A tyrosine lies among nonpolar side chains on a β-sheet of the target, a cupin domain protein from Gimesia, with charged residues around them. The starting design was a 66-residue minibinder with two helices joined by a loop.

Target sequence: MDKEPQPLSDASHLYEVERTQFHAQRPGFRIIELQISPTQSVPWHYHNHIQDTFYVIEGALKIYVQDPEEEITLAAGETFSVRPRRPHLVTNAGTTSTTFLVLQGIGEYDFVPLNEHGQ

Starting binder: QDPREEARRLLRRGRRLQRIARRIAARLSANGEPDGADDRGIVALREQVEYLEARARRLLREARRQ

Computed backbone of the complex, before any changes:
């Protein structure tokens, strides 16, 4: 039985956000600004080749990671990086909208979705 | 519509991204580095700043020819 999830080149259909703005989308890197409500999230996933670097512009993020399991809270101006192949879930830590950047690179973009348990 | 206003918008965006790149670089050097110790996000930000500045310069040159 094949349990390996399929990498996607576009994940825009997998979750909803209040606003998306691409500051750059070029071979090898993307710079994305996202705004999420208190109930929206970027679901459990990982990337095969790129590192994610999160930077909070306004509000607060709570990022759950695995391998090992950690829970990271970022206030405005704070940053955290997730290495390739490390599963992560990105949520709003506050009660108002959170705006943040996701800096993705260097490497070929993909998105490997996982279930609600990060698998 | 006005190429000078567009150039100014591009330069403002570039300055914002450059400030963010400096903040990230300062945090990485002060707090130790996360797993995968390179500045991949900072590289992306700096390349985008250079792109915006180049685009703004082109718009200003074209505005002078008119």
């Amino acid at each position: 039985m094949d349990k390996e999830p399929q990498p996607l080149s576009d994940a825009s259909h997998l979750y909803e956000v209040e606003r998306t703005q691409f500051h750059a989308q070029r071979p090898g890197f993307r710079i994305i600004e996202l705004q999420i409500s208190p109930t929206q999230s970027v679901p459990w996933h990982y990337h095969n080749h790129i590192q994610d670097t999160f930077y909070v512009i306004e509000g607060a993020l709570k990022i759950y990671v695995q391998d090992p399991e950690e829970e990271i809270t970022l206030a405005a101006g704070e940053t955290f990086s997730v290495r390739p192949r490390r599963p992560h879930l990105v949520t709003n830590a506050g009660t108002t909208s959170t705006t943040f950047l996701v800096l993705q690179g260097i490497g070929e973009y993909d998105f490997v979705p996982l279930n609600e348990h990060g698998q | 519509q006005d190429p000078r206003e567009e150039a100014r918008r591009l330069l403002r965006r570039g300055r914002r991204l450059q400030r963010i790149a400096r903040r990230i670089a300062a945090r990485l050097s002060a707090n130790g580095e996360p797993d995968g110790a390179d500045d991949r996000g900072i590289v992306a930000l700096r390349e985008q700043v250079e792109y915006l500045e180049a685009r703004a310069r082109r718009l200003l040159r074209e505005a002078r020819r008119q």

That tyrosine, target Y55, met binder I20, R23 and I24 of helix 1, while helix 2 lay across target F29, I31 and L103. All structures, and all verdicts on whether binding rose, fell or held, came from computation rather than measurement. Each trial modified the best design so far, the incumbent, and replacements always refer to the binder.

## Trial 1

R40Q/A44N/Q48S altered helix 2. R40 had contacted target Q51 and G105, and A44 target F29. Q48 had touched target A24 and I31 and hydrogen-bonded to R26 and the H23 backbone.

The variant ranked far higher and became the incumbent. The binder shifted: N44 hydrogen-bonded to the target G105 backbone and touched I106, S48 lay against target I31 and L103, and Q40 only grazed I106. Shorter side chains at 40 and 48 may have let the helix settle differently, though no replacement was isolated.

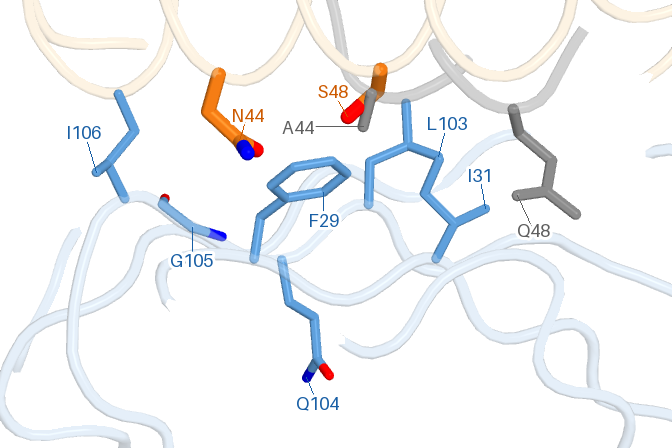
Q48S and A44N near target I31, L103, G105 and I106, with the old binder overlaid on the new pose (old side chains gray, new orange, target residues blue). These views use one predicted model apiece and draw its polar contacts as dashes; the text counts only contacts that most of the models share.

## Trial 2

L52A shortened a helix 2 leucine that rested on target H23 and I31.

By the model, this design was far less likely to bind, and it had no reliable pose. Alanine's methyl group probably could not fill the space over these residues.

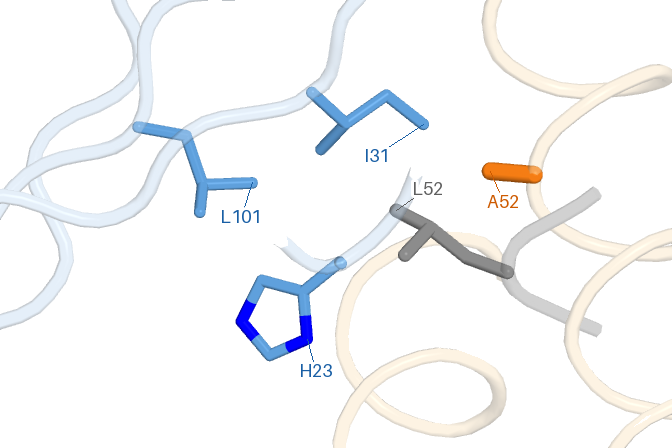
L52A beside target H23, I31 and L101.

## Trial 3

R23N/R55K replaced an arginine in each helix. R23 had only brushed target Y55, and R55 had leaned on target H23.

Predicted affinity was higher, and both replacements were kept. N23 packed against and hydrogen-bonded to target Y55, while K55 bonded to the target H23 backbone. Either polar contact could have contributed.

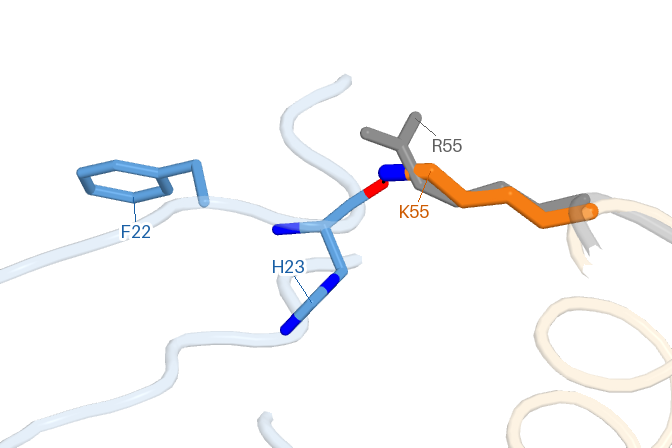
R55K near target F22 and H23.

## Trial 4

R27N changed a helix 1 arginine that lay against target E78.

The design ranked far lower. N27 hydrogen-bonded to the target G77 backbone instead, which apparently did not make up for losing a long, positive side chain beside the glutamate.

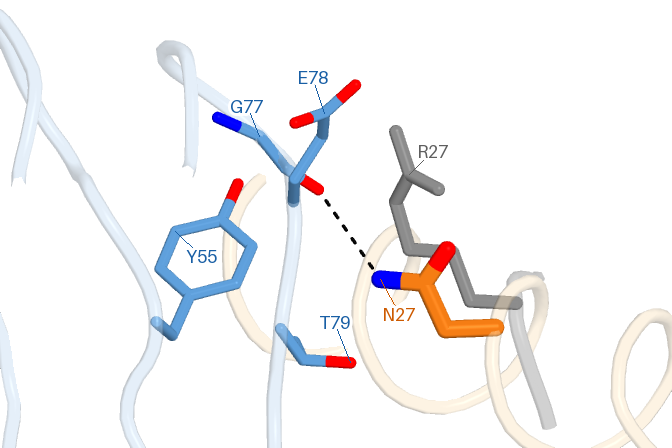
R27N with target Y55, G77, E78 and T79.

## Trial 5

D35F/E47V removed acidic side chains. In the loop, D35 had touched target F80 and formed a backbone-to-backbone hydrogen bond with S81, although it sat near the like-charged target E70. E47 had skimmed target F29 and I106.

The pair was predicted to diminish binding greatly. F35 found no stable partner, V47 hardly reached target R26, and binder L45 left target T53. Losing the loop's attachment to the strand plausibly outweighed any relief of charge repulsion.

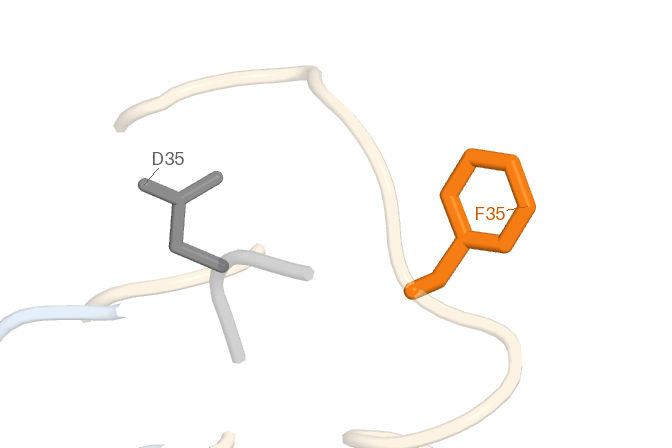
D35F, with the old binder overlaid on the new pose and no target residue close enough to draw.

## Trial 6

N44S/L52F exchanged helix 2 residues that contacted target G105 and I106 (N44) and target I31 (L52).

The ranking was about the same, so the incumbent stayed. S44 touched target L103, F52 spread across target H23, I31 and L101, and binder D38 gained a hydrogen bond to target Q51. Position 52 seemed to have room for a ring, though opposing effects may have cancelled.

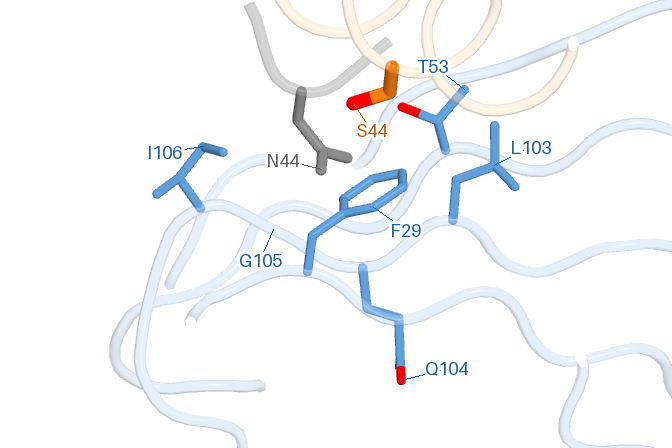
N44S near target L103, G105 and I106.

## Trial 7

D35E/D38Y/N44T involved the loop and helix 2. D35 had engaged target F80 and S81, D38 had faintly touched target Q51, and N44 had rested on target G105 and I106.

Predicted affinity was far lower, and no dependable pose emerged. Larger loop residues or a β-branched threonine in the helix may have disturbed the fit, but the cause could not be assigned.

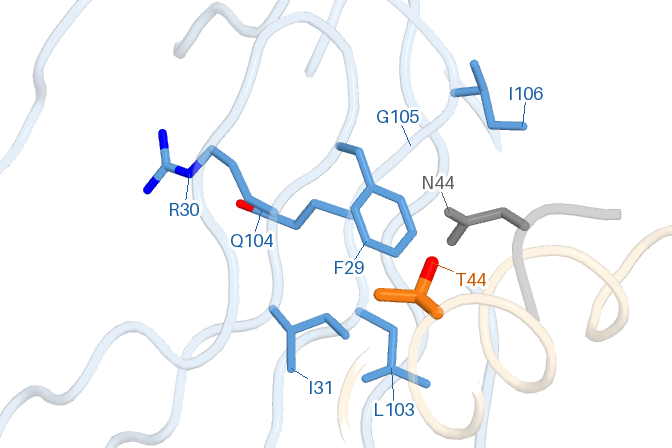
N44T, overlaid on the earlier design's pose, near target L103, G105 and I106.

## Trial 8

L45F enlarged a helix 2 residue that sat on target T53.

This replacement was predicted to boost binding and was carried forward. F45 covered both target T53 and L103, suggesting that the ring filled nonpolar space that leucine had left open. Elsewhere, binder P34 met target T53, D38 hydrogen-bonded to target Q51, and K55 packed against target H23.

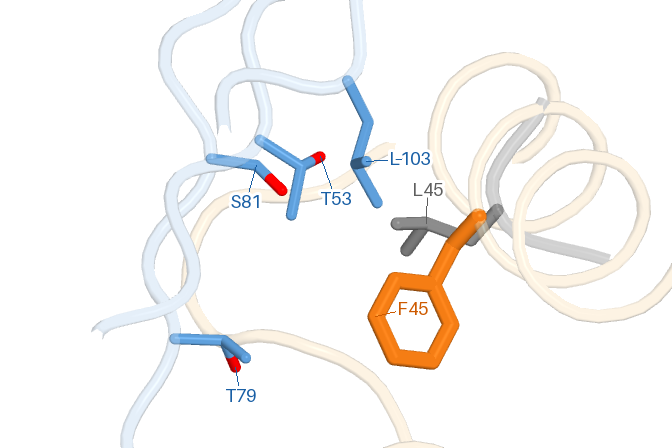
L45F among target T53, T79, S81 and L103.

## Trial 9

I24M/D38N replaced I24, which lay on target Y55, and D38, which hydrogen-bonded to target Q51 through both backbone and side chain.

Predicted affinity was essentially unchanged, and neither was adopted. M24 also reached target L101 and L103, and N38 preserved the bonds to Q51. However, binder N44 lost its bond to the target L103 backbone and its contact with I106, perhaps offsetting the extra packing.

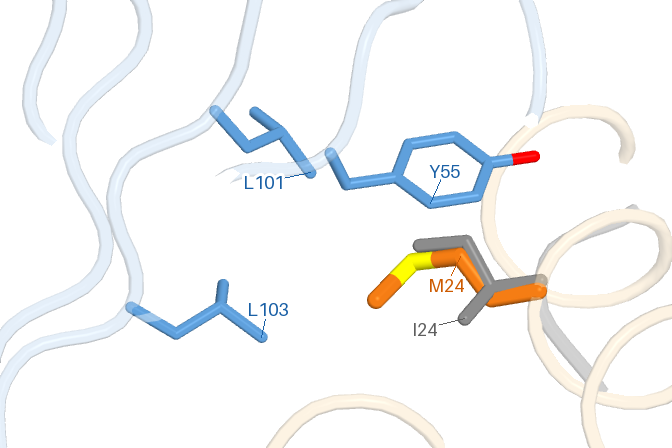
I24M with target Y55, L101 and L103.

## Trial 10

G36W/Y51E changed a loop glycine whose backbone hydrogen-bonded to target R83, and a helix 2 tyrosine that covered target A24, F29 and I31.

The model made binding far less likely. The binder moved, W36 landed on target Q51, and E51 kept no consistent contact. Glutamate is poorly suited to a nonpolar patch and tryptophan may have distorted the loop, so either could have been responsible.

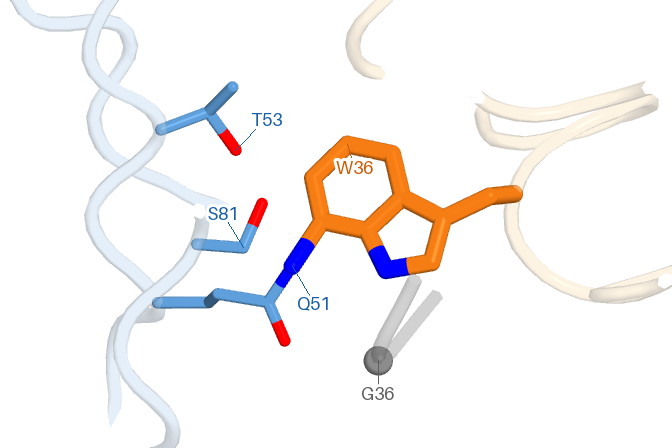
G36W near target Q51, T53 and S81, with the old binder overlaid on the new pose.

## Trial 11

In I24M/R27N/G41T, the original residues touched target Y55, target G77 and, marginally, target Q51, respectively.

The combination ranked lower. M24 again extended to target L101 and L103, N27 bonded to the target G77 backbone, and T41 bonded to target Q51. Meanwhile binder P34 and D35 lost their hold on target T53, F80 and S81. Added bulk at 41 may have displaced the loop, although G41T was not tested alone.

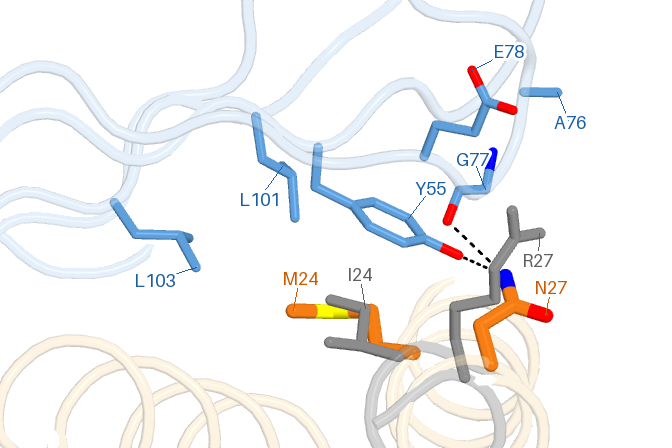
R27N and I24M near target Y55, G77, L101 and L103.

## Trial 12

R27N was applied alone to the incumbent carrying F45, in which R27 rested on target G77.

Predicted binding held roughly level, and the incumbent remained. N27 made the same G77 backbone bond as in trial 4. The arginine may have become dispensable because it no longer lay against target E78, or because F45 had stabilized the interface.

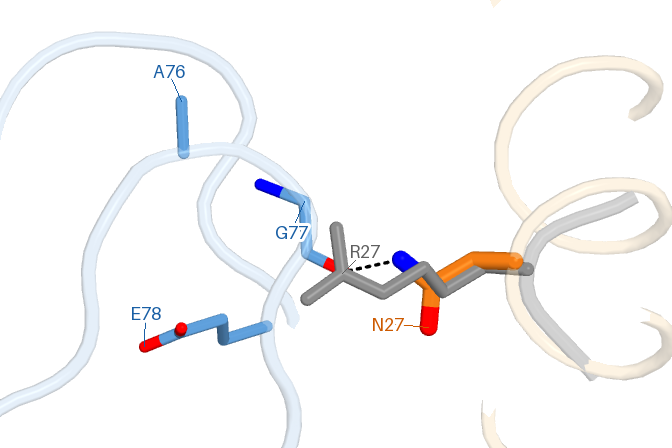
R27N beside target A76, G77 and E78.

## Trial 13

R27N/L28F/V43R replaced R27, beside target G77, L28, which had no regular target partner, and V43, which touched target I106.

The variant ranked about level and was not kept. N27 bonded to the target G77 backbone, F28 stayed off the target, and R43 only grazed I106. Binder Q40 gained bonds to the target H49 and I106 backbones, possibly balancing the lost packing.

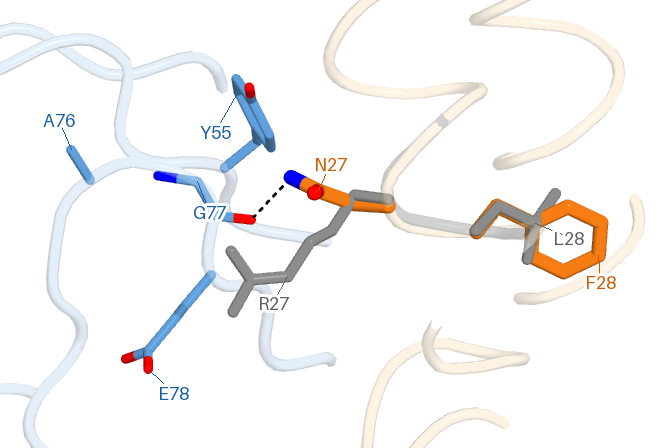
R27N and L28F near target Y55, G77 and E78.

## Trial 14

R13K/I24K/Y51N spanned both helices. R13 had scarcely reached target Q21, I24 had lain on target Y55, and Y51 had covered target A24, F29 and I31.

A steep fall in predicted affinity followed, with no credible pose. Putting charged or small polar groups at both packing positions probably removed nonpolar contact, but the individual effects were unresolved.

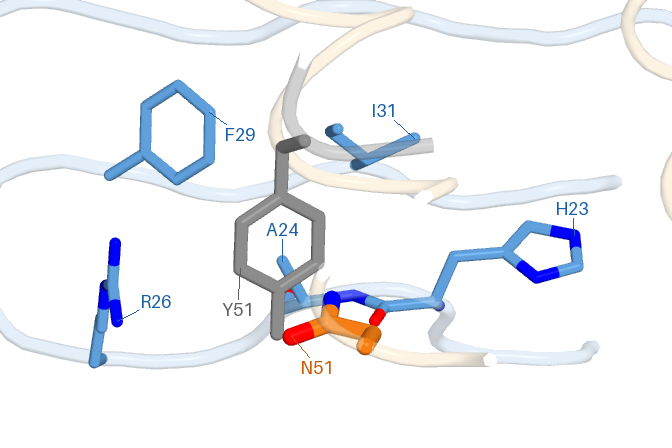
Y51N, overlaid on the earlier design's pose, near target A24, F29 and I31.

## Trial 15

L17M/Y51F/L52M altered neighboring contacts: L17 with target H23, Y51 with target A24, F29 and I31, and L52 with target H23 and I31.

The design ranked far lower. M17 still touched H23, F51 kept the tyrosine's partners and added target R26, and M52 traded H23 for target L101. Binder N44 switched its backbone partner from target L103 to G105. These modest changes did not explain so large a drop.

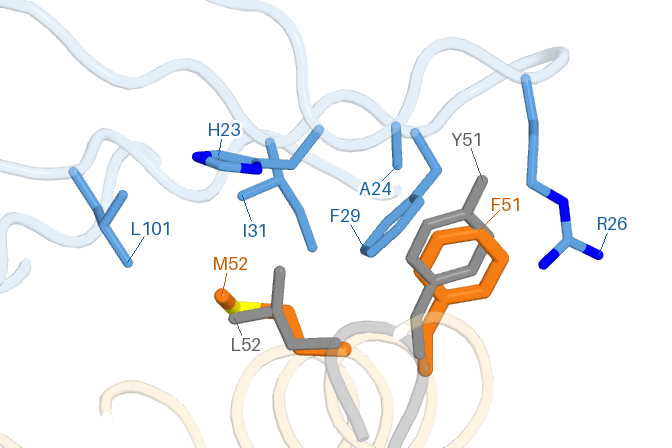
Y51F and L52M near target H23, R26, F29, I31 and L101.

## Trial 16

A7G removed a methyl group from helix 1, at a position without lasting target contact.

The design was about as likely to bind, by the model, and the incumbent stood. G7 likewise stayed clear of the target, which probably explains the tolerance, although binder K55 stopped packing against target H23.

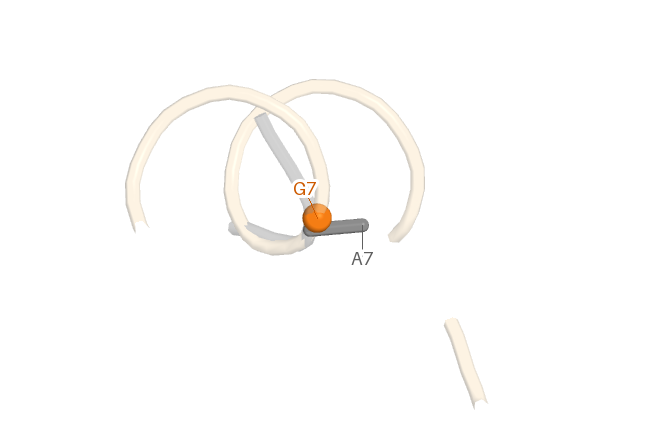
A7G, with no target residue close enough to draw.

## The final design and the target's preferences

The best design came from trial 8 and carried R23N/R40Q/A44N/L45F/Q48S/R55K. It ranked far higher than the start, with a confidently predicted interface.

Final binder: QDPREEARRLLRRGRRLQRIARNIAARLSANGEPDGADDQGIVNFRESVEYLEAKARRLLREARRQ

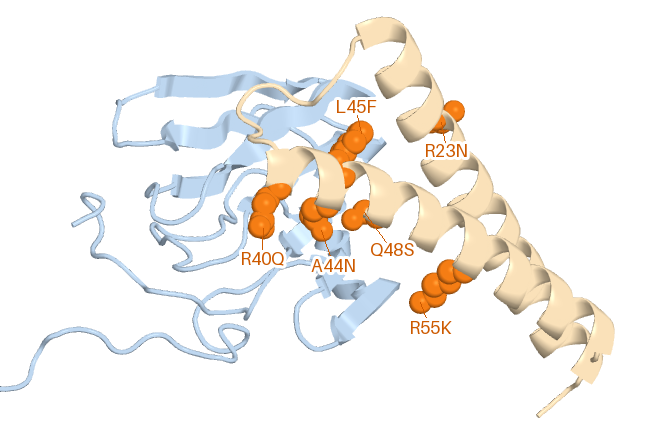
The final complex, with the target pale blue, the binder pale orange and side chains differing from the start as orange spheres.

The predictions favored covering the target's nonpolar sheet with phenylalanine at binder 45 over target T53 and L103, leucine or possibly phenylalanine at 52 over target H23 and I31, and a hydrophobic residue at 24 on target Y55. Tyrosine at 51 covered target A24, F29 and I31, and every variant lacking it ranked far lower, though each carried other replacements. A small serine at 48 accompanied the largest gain.

Around this core, the favored design used polar contacts: binder R16 paired with target E33, while N44 and K55 bonded to the target backbone at L103 and H23. In the loop, binder D35, G36 and D38 held target S81, R83 and Q51. The predictions argued against alanine at 52 and, less directly, against bulky loop replacements or polar residues at 24 and 51. Arginine at 27 was favored while it lay against target E78, but asparagine served about as well in the final background.